The starting design is a 78-residue minibinder that lays its first and third helices against a helical face of the target, a hemerythrin domain-containing protein from Gammaproteobacteria.

Target sequence: MSIYTYLKDDHKKIKALLQSIEDLGPQESQQRDECFNDLKKTLILHSKAEEKVFYKPLKKSADTQNEVEHGEEEHQEAELLMRELTSERLTGNAWYQKFLKLKSDLEHHIEEEEEDIFADAQAVLSDKKADKMEKSMRKAKKEEQQKRSISERHFSDSAH

Starting binder sequence: NDDEDLSSGERFERKHRMRKKIQELIFAGGDFDEKELRDFLSGSNNKQRKFFLEQVIKFADQFPDKKVLKRVLEIASQ

Predicted complex (target, then binder):
Amino acid sequence: MSIYTYLKDDHKKIKALLQSIEDLGPQESQQRDECFNDLKKTLILHSKAEEKVFYKPLKKSADTQNEVEHGEEEHQEAELLMRELTSERLTGNAWYQKFLKLKSDLEHHIEEEEEDIFADAQAVLSDKKADKMEKSMRKAKKEEQQKRSISERHFSDSAH
Amino acid sequence: NDDEDLSSGERFERKHRMRKKIQELIFAGGDFDEKELRDFLSGSNNKQRKFFLEQVIKFADQFPDKKVLKRVLEIASQ
């Protein structure tokens, strides 16, 4: 169960960040901005690694293909909301309501994954293959982080 | 689980639709369409309604209006 425990631990981190941002409320603050930035980093590394390592082999089985395609769609929808929350000139309650939509989408996605997709994945993936995926997840996250750090240096600038 | 010879894909799709319906109810506010919810649930068996109720309870904290939550639970329990 190593990949399933690994993904559940990531989900706990994501849920904790979502709750912290909700608790800070609709007023802008440095603390909320920091939590939101941490959420964006945590989520994108998790999602990209998960697609490469966990979803990709599951797409090859008719028993799980449709489920992980839904999961990828939900990742794309979350990325869109993250961009809108980052790039749009939303303030106060408008920003907060869009954030609550993101939180709900992610928590429903996590529930569906942990309660339904993991069960069906266990029928498709051997325990031996699932055990190797934890290490592959750590490697994929590191590679994604390195890729984004290089891109950030070349293109982003900004006032941070 | 279920019932009756549904494939894993069919069970997943049904559960997915029920979770999406719950999100719709969370964000509809105080005047969600009760007839639409009754129609959505009308084809559900007892196990499927139990799943829906369990999911509503699990996400109860996301409902901003507890009167909406109470009404949803009442409809789904019938």

On the binder's first helix, F12 sits among target E67, H70, E112, D116 and I117, while K15 and R19 pair with target carboxylates. Farther along, binder Q23 hydrogen-bonds to target S104 and D105, and binder F27 rests on target L100, K101 and S104. From the third helix, binder Q55, K58, F59 and Q62 meet the target between S104 and E115.

Every structure and binding outcome here comes from computation rather than measurement. Each step mutates the binder and is compared with the incumbent, the best design so far.

Q: Binder L53, in the third helix, has no steady contact with the target. Is L53K predicted to be deleterious to binding?

A: Yes, it is predicted to be deleterious. K53 finds no partner either, and binder K58 loses its salt bridge to target E115. The effect may be indirect, perhaps through the way the binder's own helices fit together.

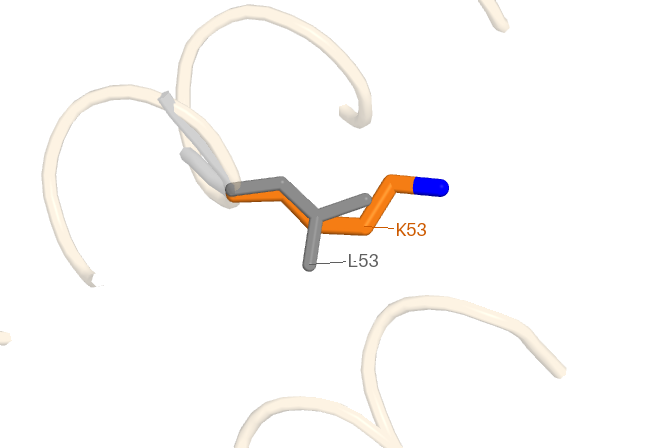
L53K, with no target residue near enough to draw; throughout the close-ups, old side chains are gray, new ones orange and target residues blue. Only one of the repeated predictions is pictured each time, with dashes for its possible hydrogen bonds; a bond that most other predictions lack is treated as absent in the text.

Q: Binder S8 hydrogen-bonds to the backbone of target D63, and binder Q62 to target S104, E107 and H108. Assume S8H+Q62S were introduced. Is binding predicted to drop?

A: Yes, it is predicted to drop. H8 leans on target D120 and hydrogen-bonds to it, but S62 only grazes target E107, and binder H16 slips off target H70. Serine is probably too short to replace glutamine's hydrogen bonds.

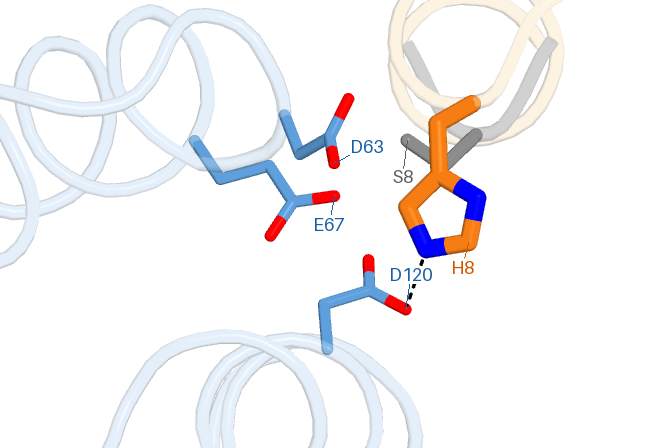
S8H, shown with target D63, E67 and D120.

Q: Binder R19 forms salt bridges with target E112 and D116, and binder F27 covers target L100, K101 and S104. What does R19E+F27T do to predicted binding?

A: It greatly weakens predicted binding, and the binder cannot be placed with confidence. Glutamate would face carboxylates that repel it, and threonine offers much less nonpolar surface than phenylalanine. Either could be responsible.

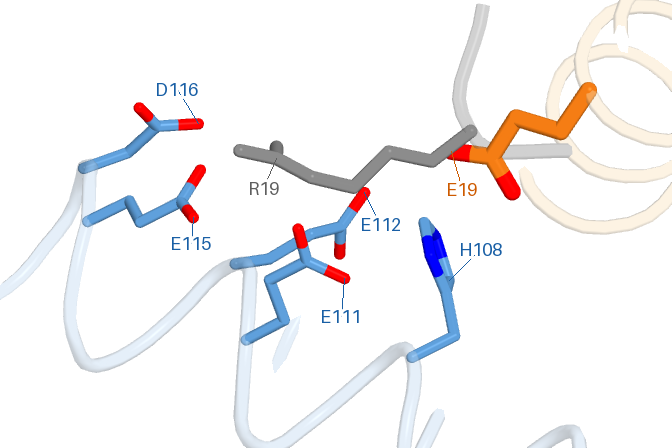
R19E, shown with target H108, E111, E112, E115 and D116.

Q: Binder Q62 reaches target S104, E107 and H108. Does Q62S by itself improve modelled complementarity at the interface?

A: No, predicted binding worsens sharply, and no reliable arrangement of the complex emerges. Glutamine's long side chain, whose amide both donates and accepts hydrogen bonds, seems important here. The same mutation cost less alongside S8H, so that histidine may have cushioned the loss.

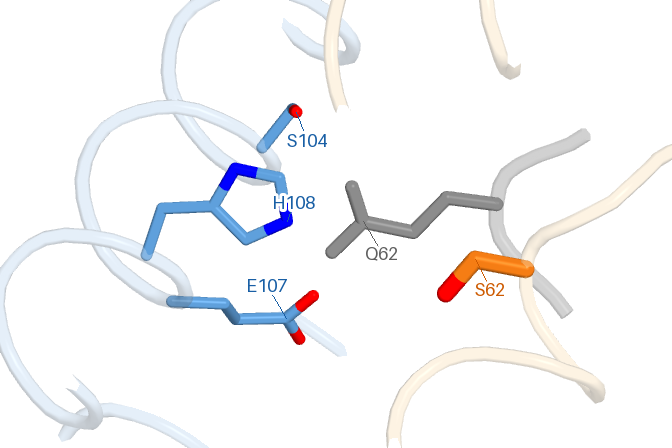
Q62S, shown with target S104, E107 and H108.

Q: Binder S8 bonds to the backbone of target D63, and binder K58 pairs with target E111 and E115. Judge the S8D+K58R variant: does predicted binding drop?

A: Yes, it is predicted to drop steeply, leaving the binder's position uncertain. Aspartate brings negative charge toward an acidic surface, while arginine keeps lysine's charge but changes its shape. Repulsion is a plausible cause, though neither mutation is tested alone.

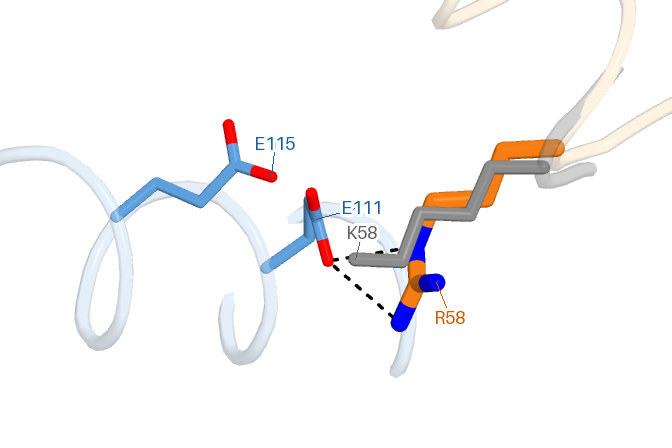
K58R, shown with target E111 and E115.

Q: Binder H16 lies against target H70 and hydrogen-bonds to target E112, while binder F27 rests on target L100, K101 and S104. Is H16F+F27I expected to harm binding?

A: Yes, the predicted harm is large, with no trustworthy placement on the target. Phenylalanine cannot supply histidine's hydrogen bond, and branched isoleucine may fit poorly where a flat ring lay. Their shares of the damage cannot be separated.

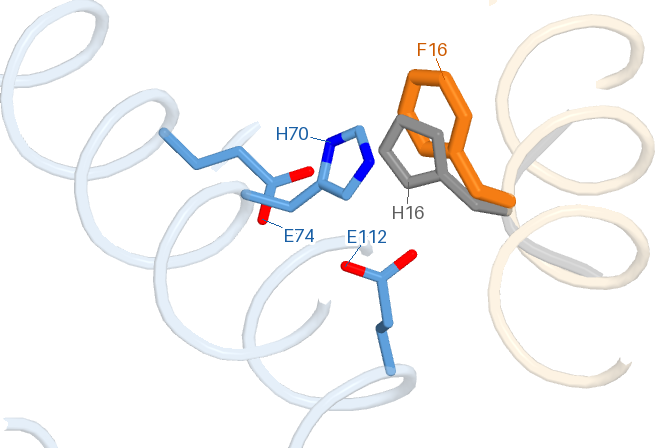
H16F, laid onto the incumbent's bound position, with target H70, E74 and E112.

Q: Binder E13 hydrogen-bonds to target H70, and binder H16 touches target H70 and E112. Assume E13D+H16K were introduced. Is binding predicted to drop?

A: Yes, a drop is predicted. D13 hydrogen-bonds to target N66 and H70, and K16 forms salt bridges with target E74 and E112. However, binder R19 loses its salt bridge to E112 and its contact with target E111. The lysine may be competing with the arginine for a partner.

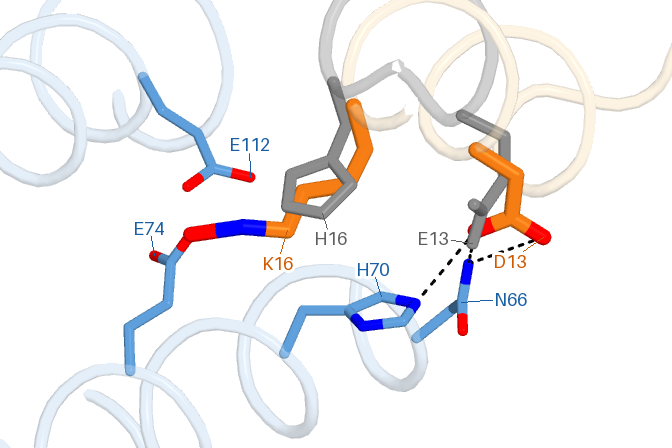
H16K and E13D, shown with target N66, H70, E74 and E112.

Q: Binder K15 forms a salt bridge with target D116. What does K15R do to predicted binding?

A: It strengthens predicted binding, and K15R enters the incumbent. R15 pairs with the same aspartate, so the contacts alone do not explain the gain. Arginine's flat guanidinium group can engage both oxygens of a carboxylate, which may make for a better bridge.

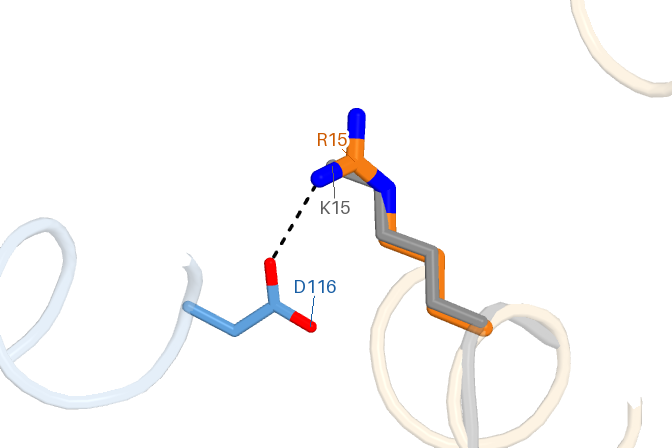
K15R, shown with target D116.

Q: Binder F12 nestles among target E67, H70, E112, D116 and I117, and binder R19 bridges to E112 and D116. Does F12E+R19L improve modelled complementarity?

A: No, predicted binding is far worse, and the complex has no dependable arrangement. The pair swaps a ring for an acid amid target acids and removes a positive charge from the same region. Both changes probably work against this surface.

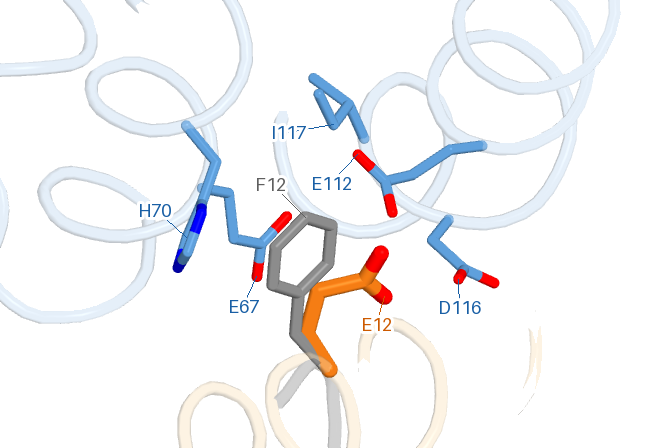
F12E, superposed on the incumbent's bound position, with target E67, H70, E112, D116 and I117.

Q: In the incumbent, binder H16 rests against target E112 and hydrogen-bonds to it. Judge the H16Q variant: does predicted binding drop?

A: Yes, it is predicted to fall a long way. Q16 keeps both interactions with E112, yet binder F12 loses target I117 and binder E13 lets go of target H70. Histidine's ring may help seat its neighbours, a job that a hydrogen bond alone would not do.

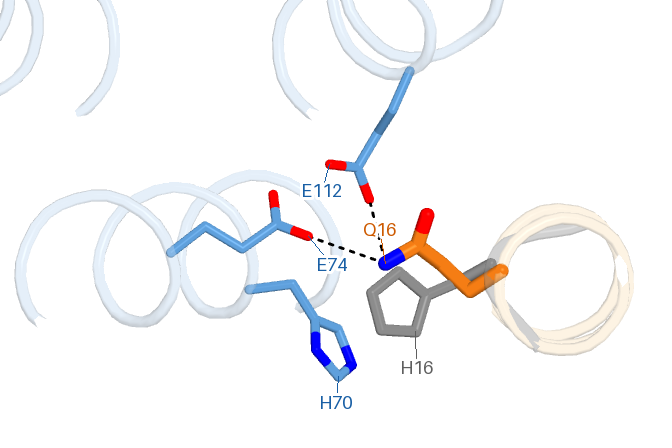
H16Q, shown with target H70, E74 and E112.

Q: Binder Q55 hydrogen-bonds to target E111, and binder Q62 to target S104, E107 and H108. Is Q55W+Q62N predicted to be deleterious?

A: Yes, it is predicted to be strongly deleterious. W55 lies against target H108 and E111 and bonds to H108, but N62 retains only the bond to S104. Binder E13 and R19 also lose some contact. As with serine, a shorter residue at 62 seems to lack reach, although the bulky tryptophan may contribute.

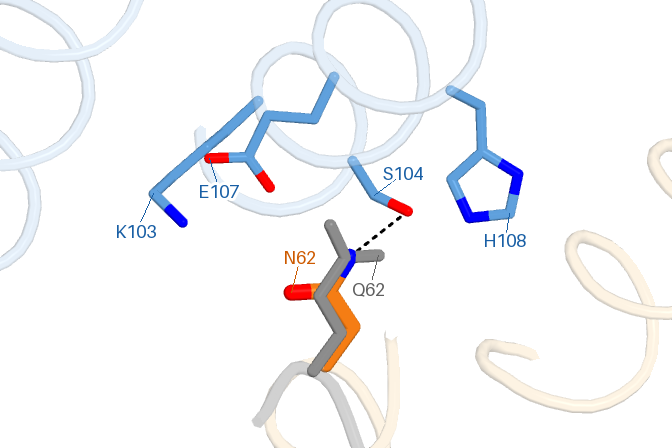
Q62N, shown with target K103, S104, E107 and H108.

Q: Binder S8 hydrogen-bonds to the backbone of target D63, and binder Q55 to target E111. Assume S8P+Q55K were introduced. Is binding predicted to drop?

A: No, it is predicted to rise, and both mutations join the incumbent. P8 only brushes target D63, E67 and D120, while K55 forms salt bridges with target E111 and E115, as binder R19 now does too. That apparently outweighs lost contacts between binder I22 and target H108, and between binder Q23 and target S104. Better charge pairing is a likely reason, but proline might also help by steadying the start of its helix.

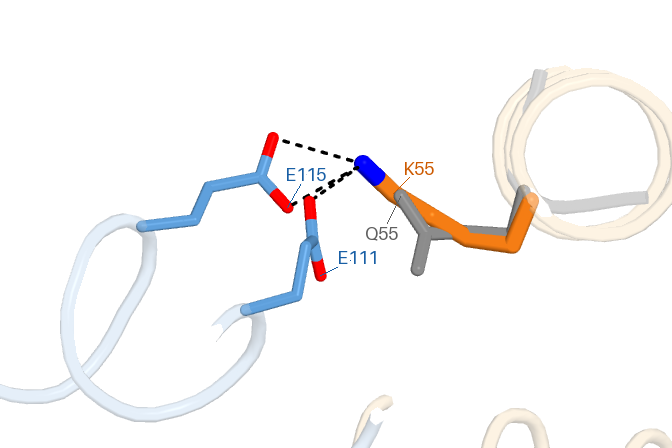
Q55K, shown with target E111 and E115.

Q: Binder K20 makes only glancing contact with target E74 and E77, while binder F59 lies across target E107, H108 and E111. What does K20R+F59K do to predicted binding?

A: It weakens predicted binding severely. R20 gains salt bridges to E74 and E77 but comes near the like charge of target K101. K59 pairs with E111 but gives up the ring's broad contact, and binder Q62 loses its bond to target S104. New salt bridges seem unable to offset the lost fit or the possible repulsion.

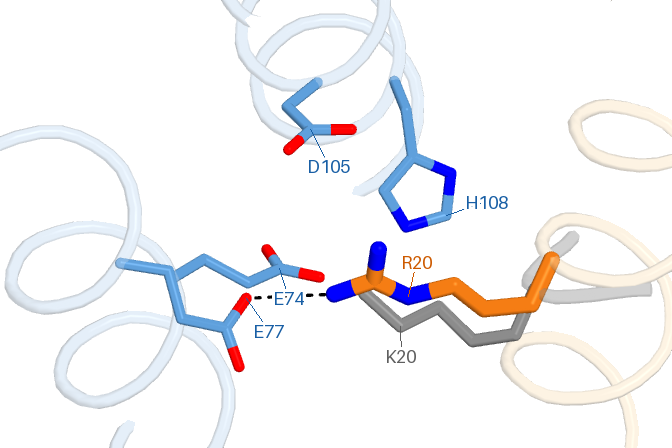
K20R, shown with target E74, E77, D105 and H108.

Q: Binder F12 contacts target E67, H70, E112, D116 and I117, and binder I26 just skims target H108. Does F12W+I26V improve modelled complementarity?

A: No, predicted binding worsens greatly. W12 adds a hydrogen bond to E112 but no longer meets D116 or I117, V26 has no lasting contact, and binder E13 loses its bond to H70. Tryptophan may be too large to sit as phenylalanine does, though the smaller valine could also cost something.

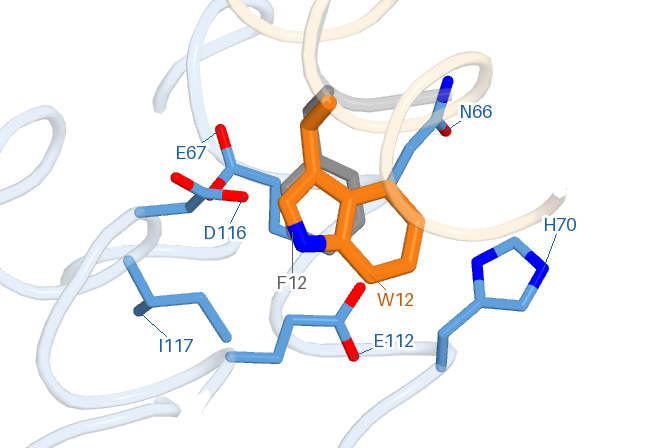
F12W, shown with target N66, E67, H70, E112, D116 and I117.

Q: Binder H16 touches target H70 and bonds to target E112, while binder R19 pairs with target E111, E112, E115 and D116. Judge the H16R+R19H variant: does predicted binding drop?

A: Yes, it drops in the prediction. R16 still touches H70 and E112, without the hydrogen bond. H19 bonds to target H108 but makes none of the salt bridges, and small gains at binder I22, Q23 and K58 do not compensate. Where the positive charge sits appears to matter, since the exchange leaves composition unchanged.

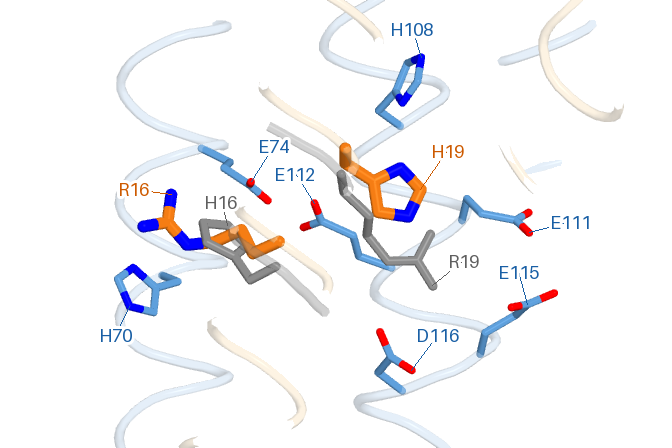
R19H and H16R, shown with target H70, E74, H108, E111, E112, E115 and D116.

Q: Binder D5 and P64 lie in loops, neither in steady contact with the target. Is D5N+P64V predicted to be deleterious?

A: No, it is predicted to be advantageous, and the incumbent takes on both. Neither new residue holds on to the target, but binder I26 settles against target H108 and binder K58 gains a salt bridge to target E111. Shedding a negative charge or freeing a loop could help, though the contacts do not reveal the cause.

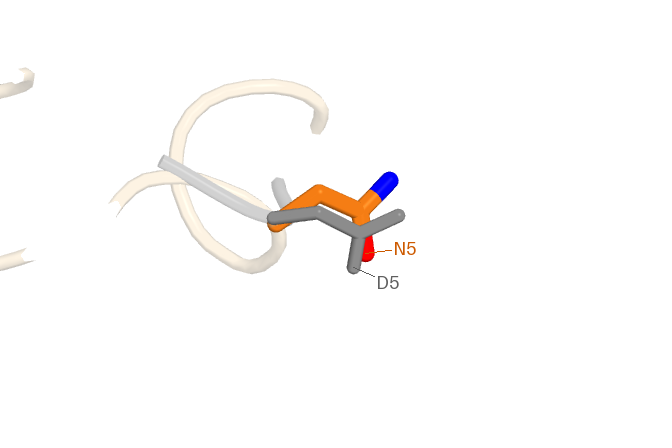
D5N, with no target residue close enough to appear.

Q: Binder E13 hydrogen-bonds to target H70. Assume E13D alone were introduced. Is binding predicted to drop?

A: No, it is predicted to stay about level, and the incumbent keeps E13. D13 bonds to target N66 instead, apparently an even trade. This points to H16K as the costly half of E13D+H16K, although the rest of the binder has since changed.

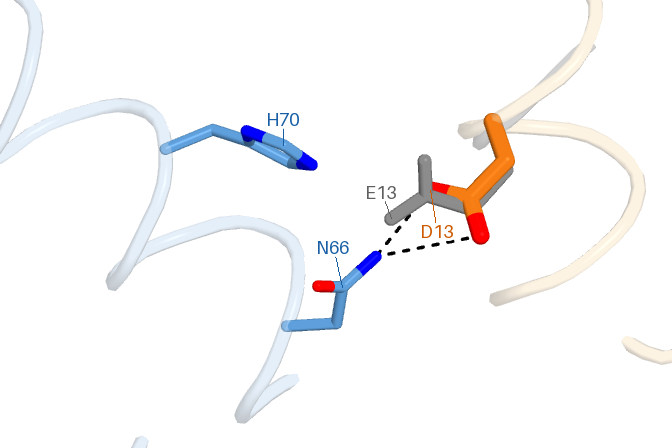
E13D, shown with target N66 and H70.

Q: Binder F12 sits between target H70 and I117 and their acidic neighbours, and binder F59 covers target E107, H108 and E111. What does F12S+F59Q do to predicted binding?

A: It weakens predicted binding drastically, and where the binder would sit becomes unclear. Each contacting helix loses an aromatic ring to a smaller polar side chain, probably removing much of the close fit.

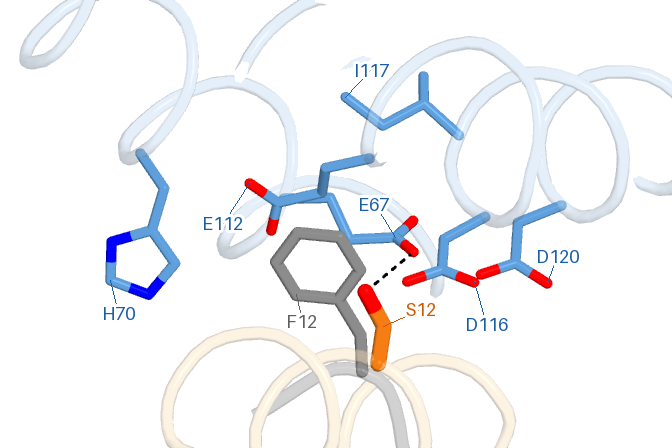
F12S, shown with target E67, H70, E112, D116, I117 and D120.

Q: Binder R19 forms salt bridges with target E111, E112, E115 and D116. Does R19Q improve modelled complementarity?

A: No, predicted binding worsens. Q19 has only slight contact with target H108, E111 and E112. This single mutation shows that the arginine matters to the prediction, most likely because its length and charge let it serve the whole acidic cluster.

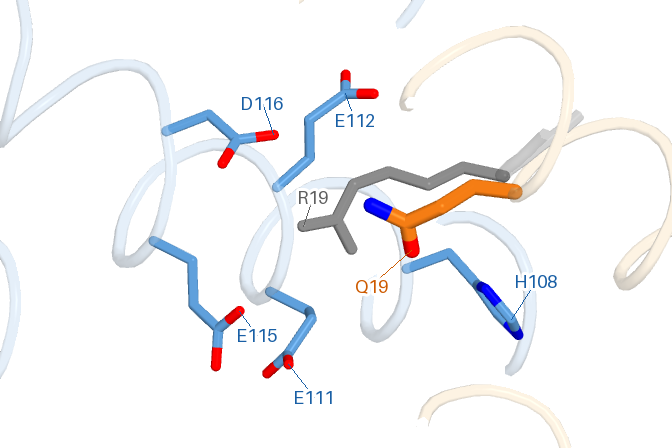
R19Q, shown with target H108, E111, E112, E115 and D116.

The best design overall carries D5N+S8P+K15R+Q55K+P64V. It is predicted to bind far better than the start, and its interface is modelled with confidence.

Final binder sequence: NDDENLSPGERFERRHRMRKKIQELIFAGGDFDEKELRDFLSGSNNKQRKFFLEKVIKFADQFVDKKVLKRVLEIASQ

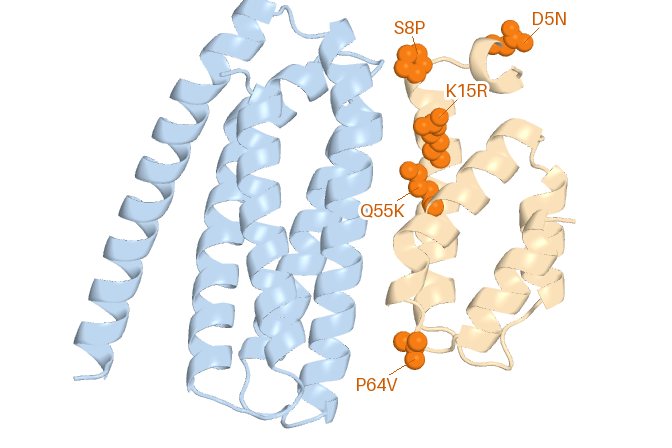
The whole final complex, with the target pale blue, the binder pale orange and side chains that differ from the start as orange spheres.

For this target, the predictions favor well-placed positive charge facing E111, E112, E115 and D116, supplied by arginine at binder positions 15 and 19 and lysine at 55 and 58. Toward the edges, binder R11 pairs with target D120 and binder K20 with target E74. The arginines at 15 and 19 have the clearest support, because single mutations test them.

The predictions also favor phenylalanine at binder 12, between target H70 and I117, at 27, over target L100 and K101, and at 59, against target H108. Every variant replacing one of these rings fares far worse, though each carries another mutation too. Binder 16 prefers histidine beside target H70 and E112, and binder 62 prefers glutamine, which can reach target S104, E107 and H108 together. Binder 13 tolerates either acid.

The changes to avoid, by these predictions, are shortening the side chain at 62, neutralizing or reversing the charge at 19, replacing H16, and giving up aromatic contact to gain a salt bridge. New acids facing the target's carboxylates look risky as well. Positions away from the interface also deserve care, since mutations there move predicted binding in both directions.